# Side-chain replacements in a nanobody against a Thermotoga ArsR-family regulator

The starting design was a nanobody (VHH) modelled with all three CDR loops against a mostly helical surface of an ArsR-family transcriptional regulator from Thermotoga. Every structure and effect on binding described here was computed, not measured.

Target sequence, possibly one domain of the protein: MMNPTRLRILLLLSKKDMCVGKIAEILRMDQSAVSAQLKVLRHLNLVKAKRHGRYMRYKLNNKHVRNILREGFKYVLKTSQ

Starting design: EVQLQASGGGLVQAGGSLRLSCAASGSSFVPLIWAWYRQSPGKERELVAKSLNEVTLYADSVKGRFTISNDAAKNTVDLQMNSLKPEDTAVYYCNALIIGGGGSGNPIYNVWGQGTQVTVSS

A model of the two together, with the target as the first chain:
């Protein structure tokens, strides 16, 4: 369903809004690869982009996406030992 | 790469309070899951509390007395310990599941801090 890279991007964006460059830096990936993943996440309505000057910042799309992730976080906490 | 520094331990009388703190340092990383563990002599290390964003999980033995909190801007996690009991005496360890900041391997990995002694006298 969702590959590990897309999940990692969603986890980062659950912490704070970020541009492609910062996501790529943290994940140690090429910006083009991160952009490709963000394009998929945008198409799935999981993230959205907002213009900030000449740069695009990405964030979780809405409260519903955030709530779905929160339920997943509860599961992850209970099973991560 | 990423290092955790724990602080705030010490000696306190039963019924007292202590606040433990743990800071992550490094470059280009994000702590995803914070945890506090503790270990008493002769026992296995046990989970005390975990947090992922605003979601928390506590051991039954500390629920209602301990509060875990994190500060994403400072890359810190705290453990506020109230109503301390002699059975809370242990070495406390912070742990973080980190994304980024690592070398060439898996970008997600656990990092442990050194322990800090908490001693609760009766």

Numbering is sequential along each chain and follows no antibody scheme. In CDR1, Ser28 hydrogen-bonded to target Glu25, Val30 lay against target Leu12, Lys15 and Ile26, and the backbone of Pro31 and Leu32 bonded to target Lys15. CDR2 covered the target helix bearing Arg70, Phe73 and Leu77. CDR3 rested on target Arg8 and Leu27 and made backbone hydrogen bonds to target Arg28. Each trial was compared with the working design, meaning the best one up to that point.

Trial 1. I33V+G101Q ranked far lower than the starting design. Binder Ile33 had rested on target Leu77, while Gly101 in CDR3 only grazed target Arg28. The variant could not be placed reliably, so its contacts were unknown. A shorter side chain at 33 may have covered the leucine less well, or glutamine may have restricted the glycine-rich loop; the trial did not separate the two.

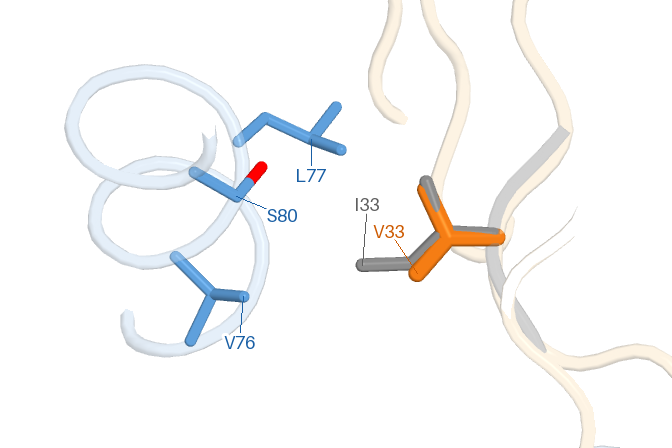
I33V, with the variant laid onto the earlier design's pose, showing the old side chain in gray, the new one in orange and target Val76, Leu77 and Ser80 in blue. Each close-up shows one of several predicted models, with close polar atoms joined by dashes; some don't hold up in repeat predictions, and the text doesn't count them.

Trial 2. L57Y ranked about level with the starting design and was not kept. Leu57, in CDR2, had only brushed target Leu77 and Lys78, whereas the larger tyrosine settled against Lys78. Extra contact at this edge of the site brought no evident benefit.

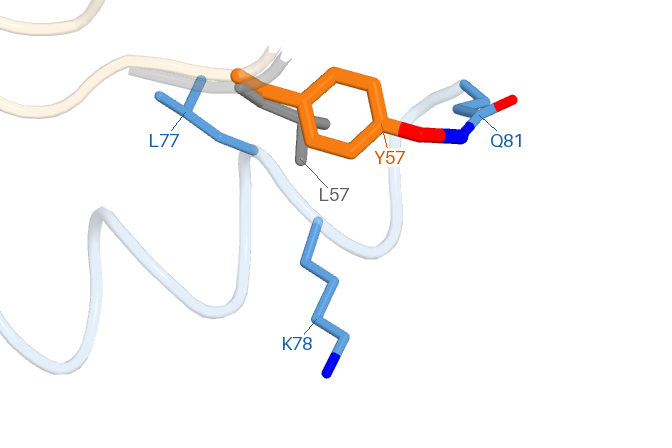
L57Y beside target Leu77, Lys78 and Gln81.

Trial 3. L52M+I108W scored below the starting design. Leu52 in CDR2 had sat on target Phe73 and Leu77, and Ile108 in CDR3 on target Arg8. No dependable pose emerged, although both replacements were hydrophobic. Shape may have mattered at either site, since methionine is more flexible than leucine and tryptophan much bulkier than isoleucine.

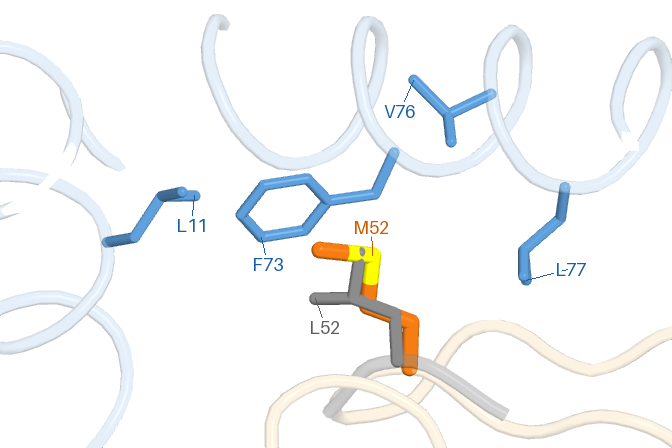
L52M with target Leu11, Phe73, Val76 and Leu77.

Trial 4. N53V+L57R was a poorer predicted binder than the starting design. Asn53 in CDR2 had hydrogen-bonded to target Ser14 and Lys15, which a valine side chain cannot do. Arginine at the lightly engaged position 57 would also bring positive charge near target Lys78. Either could have hurt, but the variant's placement was too uncertain to tell.

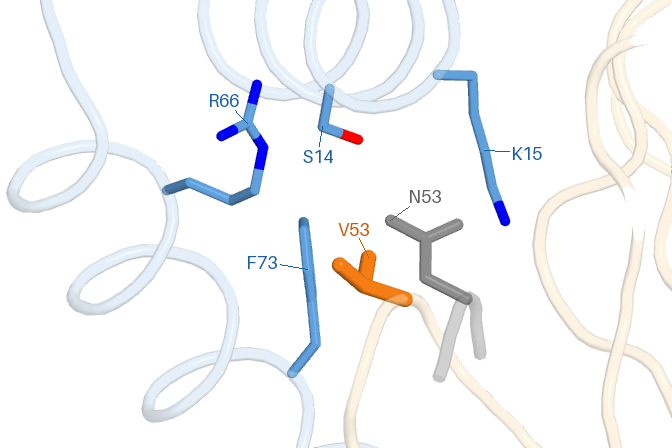
N53V with target Ser14, Lys15, Arg66 and Phe73.

Trial 5. P31V scored about the same as the starting design, which stayed in place. This CDR1 position bonded to target Lys15 through its backbone, and valine preserved that bond, plausibly explaining why the proline ring was dispensable. The neighbouring binder residue, Leu32, lost its contact with target Leu11 at no apparent net cost.

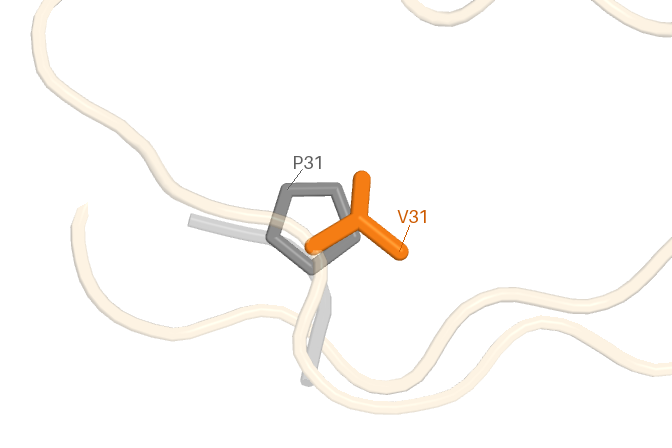
P31V, with no target residue near enough to be drawn.

Trial 6. S28G+N53S was predicted to bind far more weakly than the starting design. Binder Ser28 had hydrogen-bonded to target Glu25, and binder Asn53 to target Ser14 and Lys15. Glycine has no hydroxyl and serine has less reach than asparagine, so polar contacts in either loop may have suffered. There was no trustworthy model of the complex to confirm this.

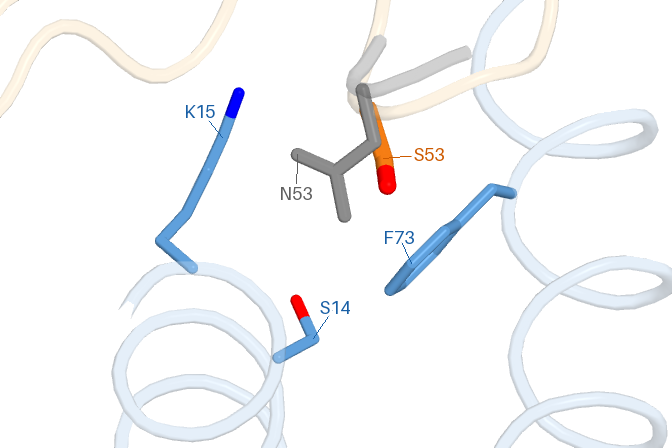
N53S near target Ser14, Lys15 and Phe73.

Trial 7. P31V+P107L ranked far higher than the starting design and became the working design. Binder Val31 kept the backbone bond to target Lys15. In CDR3, Pro107 had lain against target Arg8 alone, whereas leucine also reached Leu27 and Arg28. Elsewhere, binder Asn53 gained contact with target Phe73, binder Ile99 with target Ile26, and the backbone of binder Gly100 bonded to target Arg28. Because P31V alone had been neutral, P107L probably supplied the gain, though the two may have cooperated. Leucine would suit a surface formed by another leucine and the aliphatic stems of arginines.

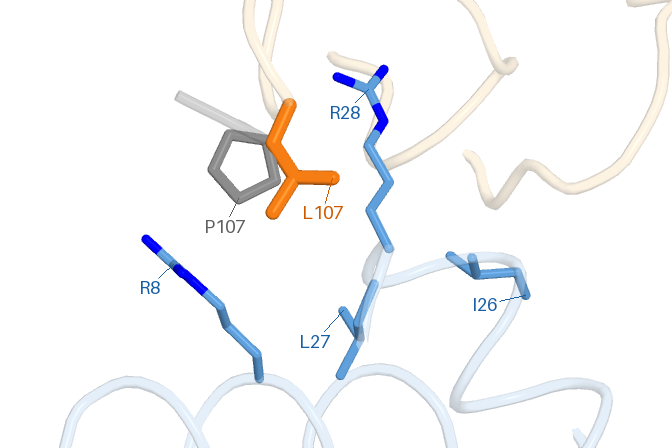
P107L with target Arg8, Ile26, Leu27 and Arg28.

Trial 8. E54R+L107Y scored far below the working design. Glu54 in CDR2 had formed a salt bridge with target Arg70, and binder Leu107 had fitted against target Arg8, Leu27 and Arg28. The variant's position was unresolved. Arginine facing arginine would be expected to repel, and tyrosine may have been too large for the leucine's place, but their separate effects were unknown.

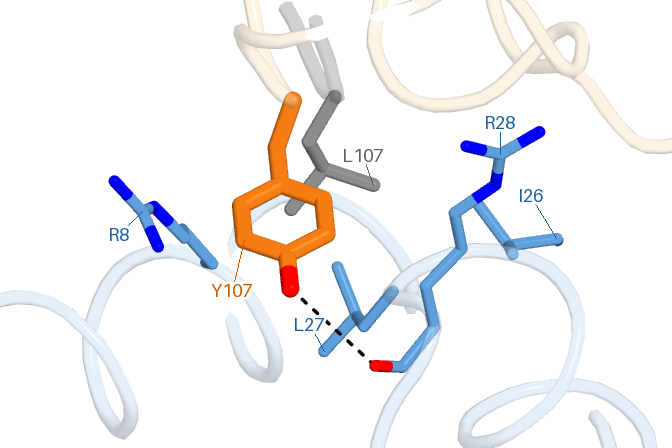
L107Y with target Arg8, Ile26, Leu27 and Arg28.

Trial 9. L32Y was predicted to bind more tightly than the working design and was carried forward. Binder Leu32 had by then offered only a backbone bond to target Lys15. Tyrosine kept that bond and reached target Leu11, suggesting that its broad ring covered this hydrophobic spot better. Binder Ile99 also shifted its contacts, gaining target Leu11 and giving up Ile26 and Leu27.

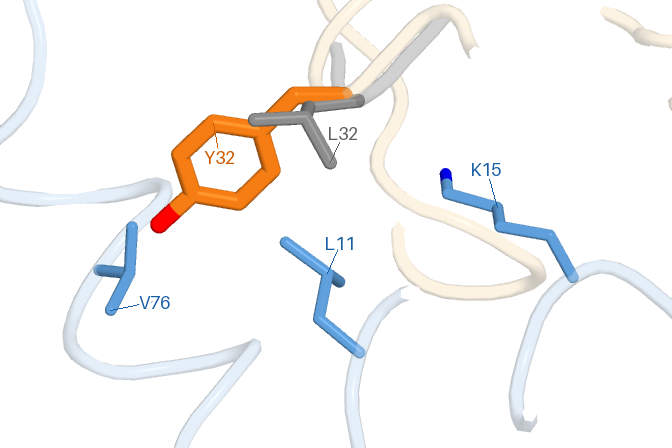
L32Y beside target Leu11, Lys15 and Val76.

Trial 10. G100K ranked far worse than the working design. Gly100 in CDR3 had made a backbone hydrogen bond to target Arg28. Lysine lost it and scarcely met target Ile26, and a new backbone bond between binder Gly101 and that isoleucine did not compensate. The loop may have needed glycine's flexibility here, and positive charge near the arginine could have added to the cost.

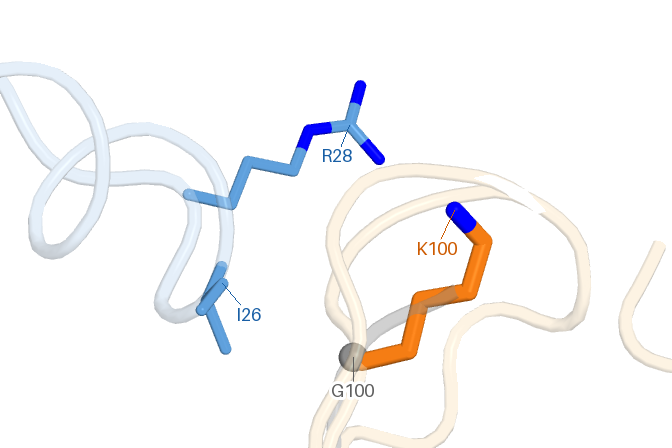
G100K near target Ile26 and Arg28.

Trial 11. E54P+L57N was a far poorer predicted binder than the working design. Binder Glu54 had paired with target Arg70, and binder Leu57 had by now come to rest on target Leu77. The variant had no reliable pose. Proline removed the charge and may have distorted CDR2, while asparagine put a polar group in place of a hydrophobic one; either could have contributed.

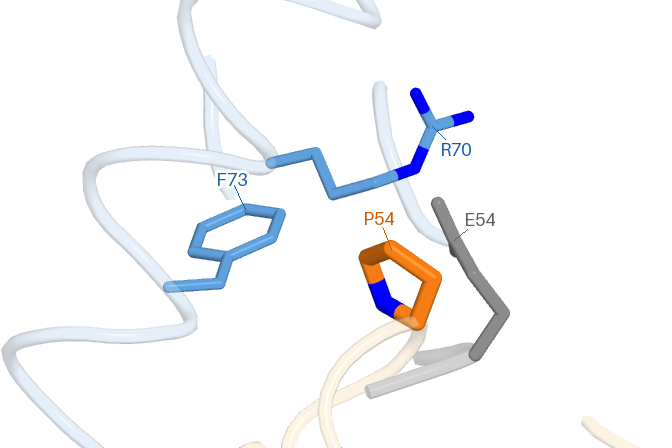
E54P, with the variant laid onto the earlier design's pose, near target Arg70 and Phe73.

Trial 12. L52N ranked far lower than the working design. Binder Leu52 had nestled among target Phe73, Val76 and Leu77, and without it the nanobody could not be docked with confidence. Asparagine is close to leucine in size but polar, so the loss suggested that this patch needed a nonpolar partner.

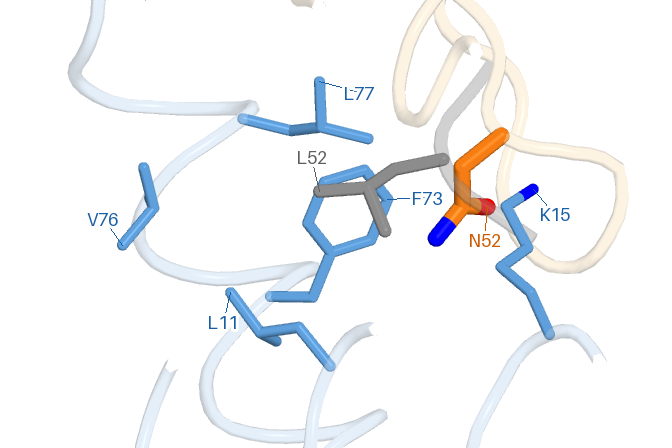
L52N with target Leu11, Lys15, Phe73, Val76 and Leu77.

Trial 13. I99M scored above the working design and was kept. Ile99 in CDR3 had been in contact with target Leu11 alone, while methionine extended across Arg8, Leu11, Leu12 and Leu27. Its longer, unbranched side chain probably followed this largely hydrophobic surface more closely than isoleucine could.

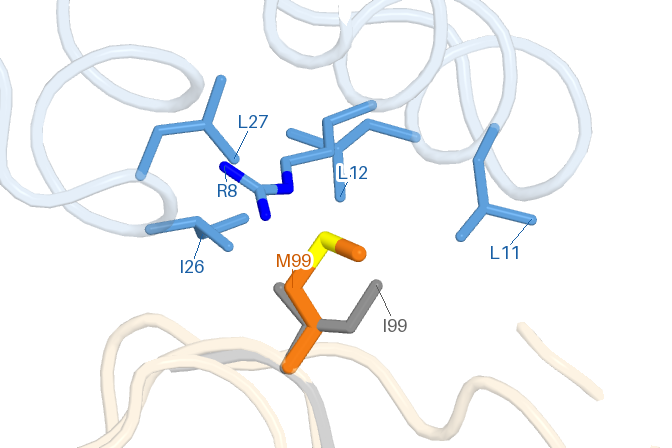
I99M with target Arg8, Leu11, Leu12, Ile26 and Leu27.

Trial 14. With I33K, the nanobody was predicted to bind far more weakly than the working design. Ile33 in CDR1 had leaned on target Leu77, whereas lysine left it and merely skimmed target Ser80 and Gln81. CDR2 loosened too: Lys50 lost a hydrogen bond to target Ser80, Leu52 lost target Val76, and Leu57 lost target Leu77. A charged group here apparently unsettled the surrounding hydrophobic cluster.

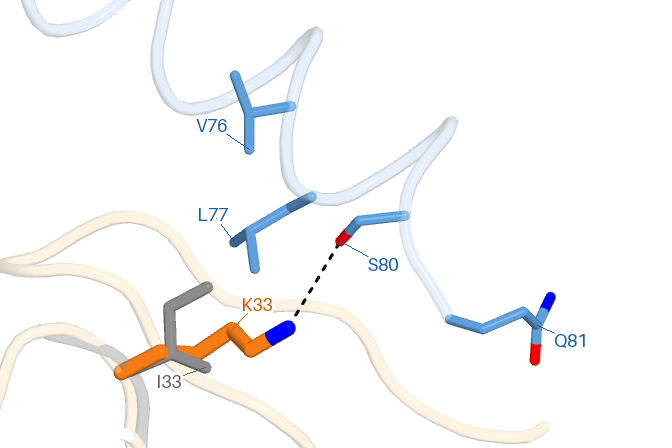
I33K near target Val76, Leu77, Ser80 and Gln81.

Trial 15. K50F scored far below the working design. Lys50 in CDR2 had lain along target Leu77 and hydrogen-bonded to its backbone, as well as to the backbone and side chain of target Ser80. A lysine amine suits the free carbonyls at the end of a helix. Phenylalanine cannot donate such bonds, a likely reason for the drop, although its own contacts could not be established.

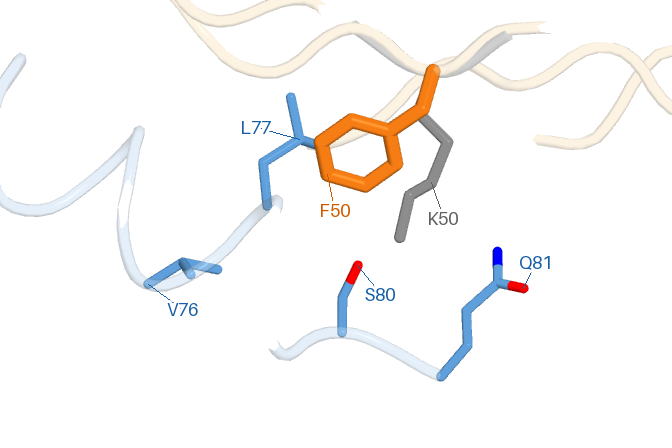
K50F, with the variant laid onto the earlier design's pose, beside target Val76, Leu77, Ser80 and Gln81.

Trial 16. E54N ranked far worse than the working design. Binder Glu54 had lain against target Arg70 in a salt bridge, and the shorter, neutral asparagine hardly reached it. This single replacement pointed to a need for glutamate's charge and length, consistent with the paired trials that had put arginine or proline here.

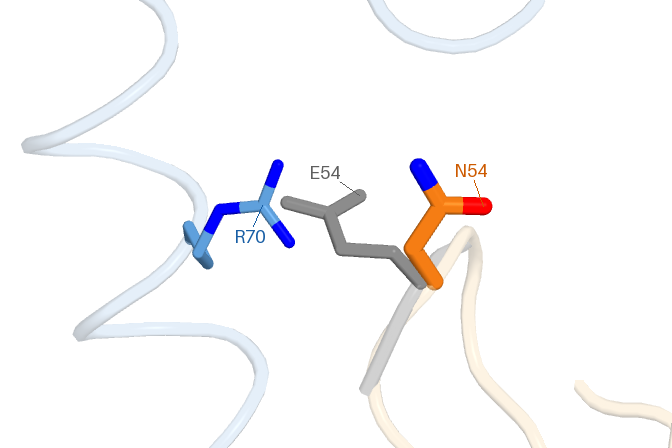
E54N beside target Arg70.

Trial 17. G101E ranked lower than the working design. The backbone of binder Gly101 had by this stage bonded to target Arg28, whereas glutamate made only glancing contact with target Glu25 and Arg28. Binder Ser104 also lost its backbone bond to that arginine, and binder Met99 lost target Leu12. No salt bridge formed, and loop shape seemed to matter more than complementary charge.

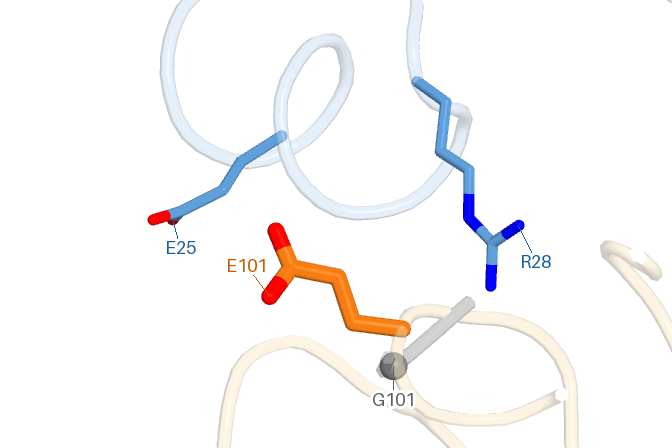
G101E near target Glu25 and Arg28.

Trial 18. G100I gave a far poorer predicted binder than the working design. Binder Gly100 had held target Arg28 through its backbone, and no convincing placement was found with isoleucine there. Since both a charged and a hydrophobic replacement had fared badly, the position probably depended on glycine's small size or backbone freedom.

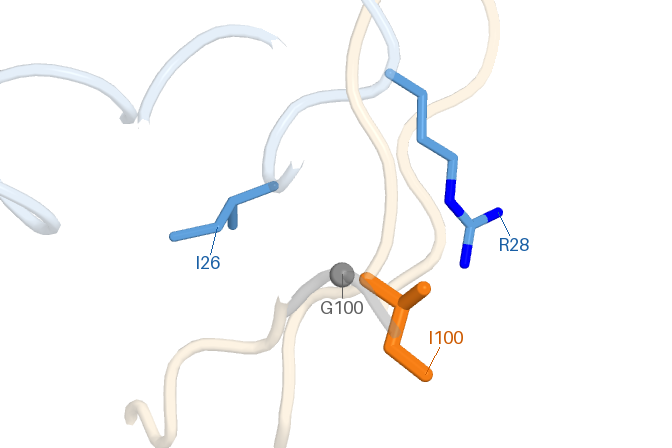
G100I, with the variant laid onto the earlier design's pose, near target Ile26 and Arg28.

The best design overall came from trial 13 and carried P31V+L32Y+I99M+P107L. It ranked far higher than the starting design, and its interface was predicted with confidence.

Final design: EVQLQASGGGLVQAGGSLRLSCAASGSSFVVYIWAWYRQSPGKERELVAKSLNEVTLYADSVKGRFTISNDAAKNTVDLQMNSLKPEDTAVYYCNALIMGGGGSGNLIYNVWGQGTQVTVSS

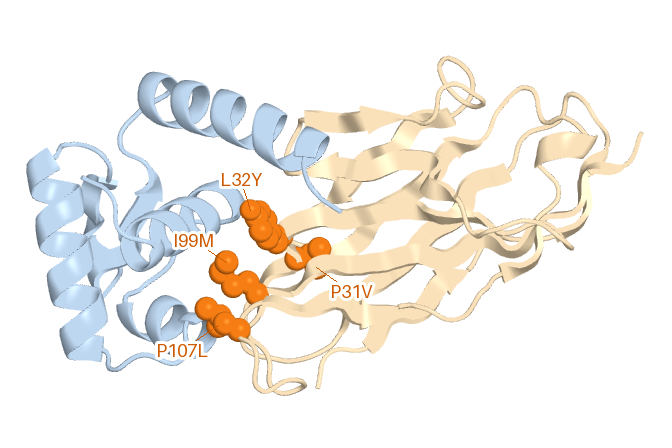
The whole final complex, with the target in pale blue, the binder in pale orange and the side chains changed by P31V+L32Y+I99M+P107L as orange spheres.

Taken together, the predictions favored fuller hydrophobic coverage of the target surface around Arg8, Leu11, Leu12 and Leu27, supplied by an aromatic residue at binder position 32, a long flexible one at 99 and probably leucine at 107. On the target patch of Phe73, Val76 and Leu77, they favored keeping the binder's aliphatic Ile33 and Leu52. Charges flanked that patch, with binder Lys50 bonding to the end of the helix and binder Glu54 pairing with target Arg70. Target Arg28 was best met by the CDR3 backbone, with glycine retained at 100 and 101.

The hydrogen-bonding Ser28 and Asn53 of the binder also seemed worth keeping, though they were changed only in paired replacements, while valine at 31 and tyrosine at 57 made little difference alone. The changes to avoid, as predicted, were polar or charged side chains at 33 and 52, loss of the amine at 50 or the acid at 54, and added bulk at the glycines that approached target Arg28.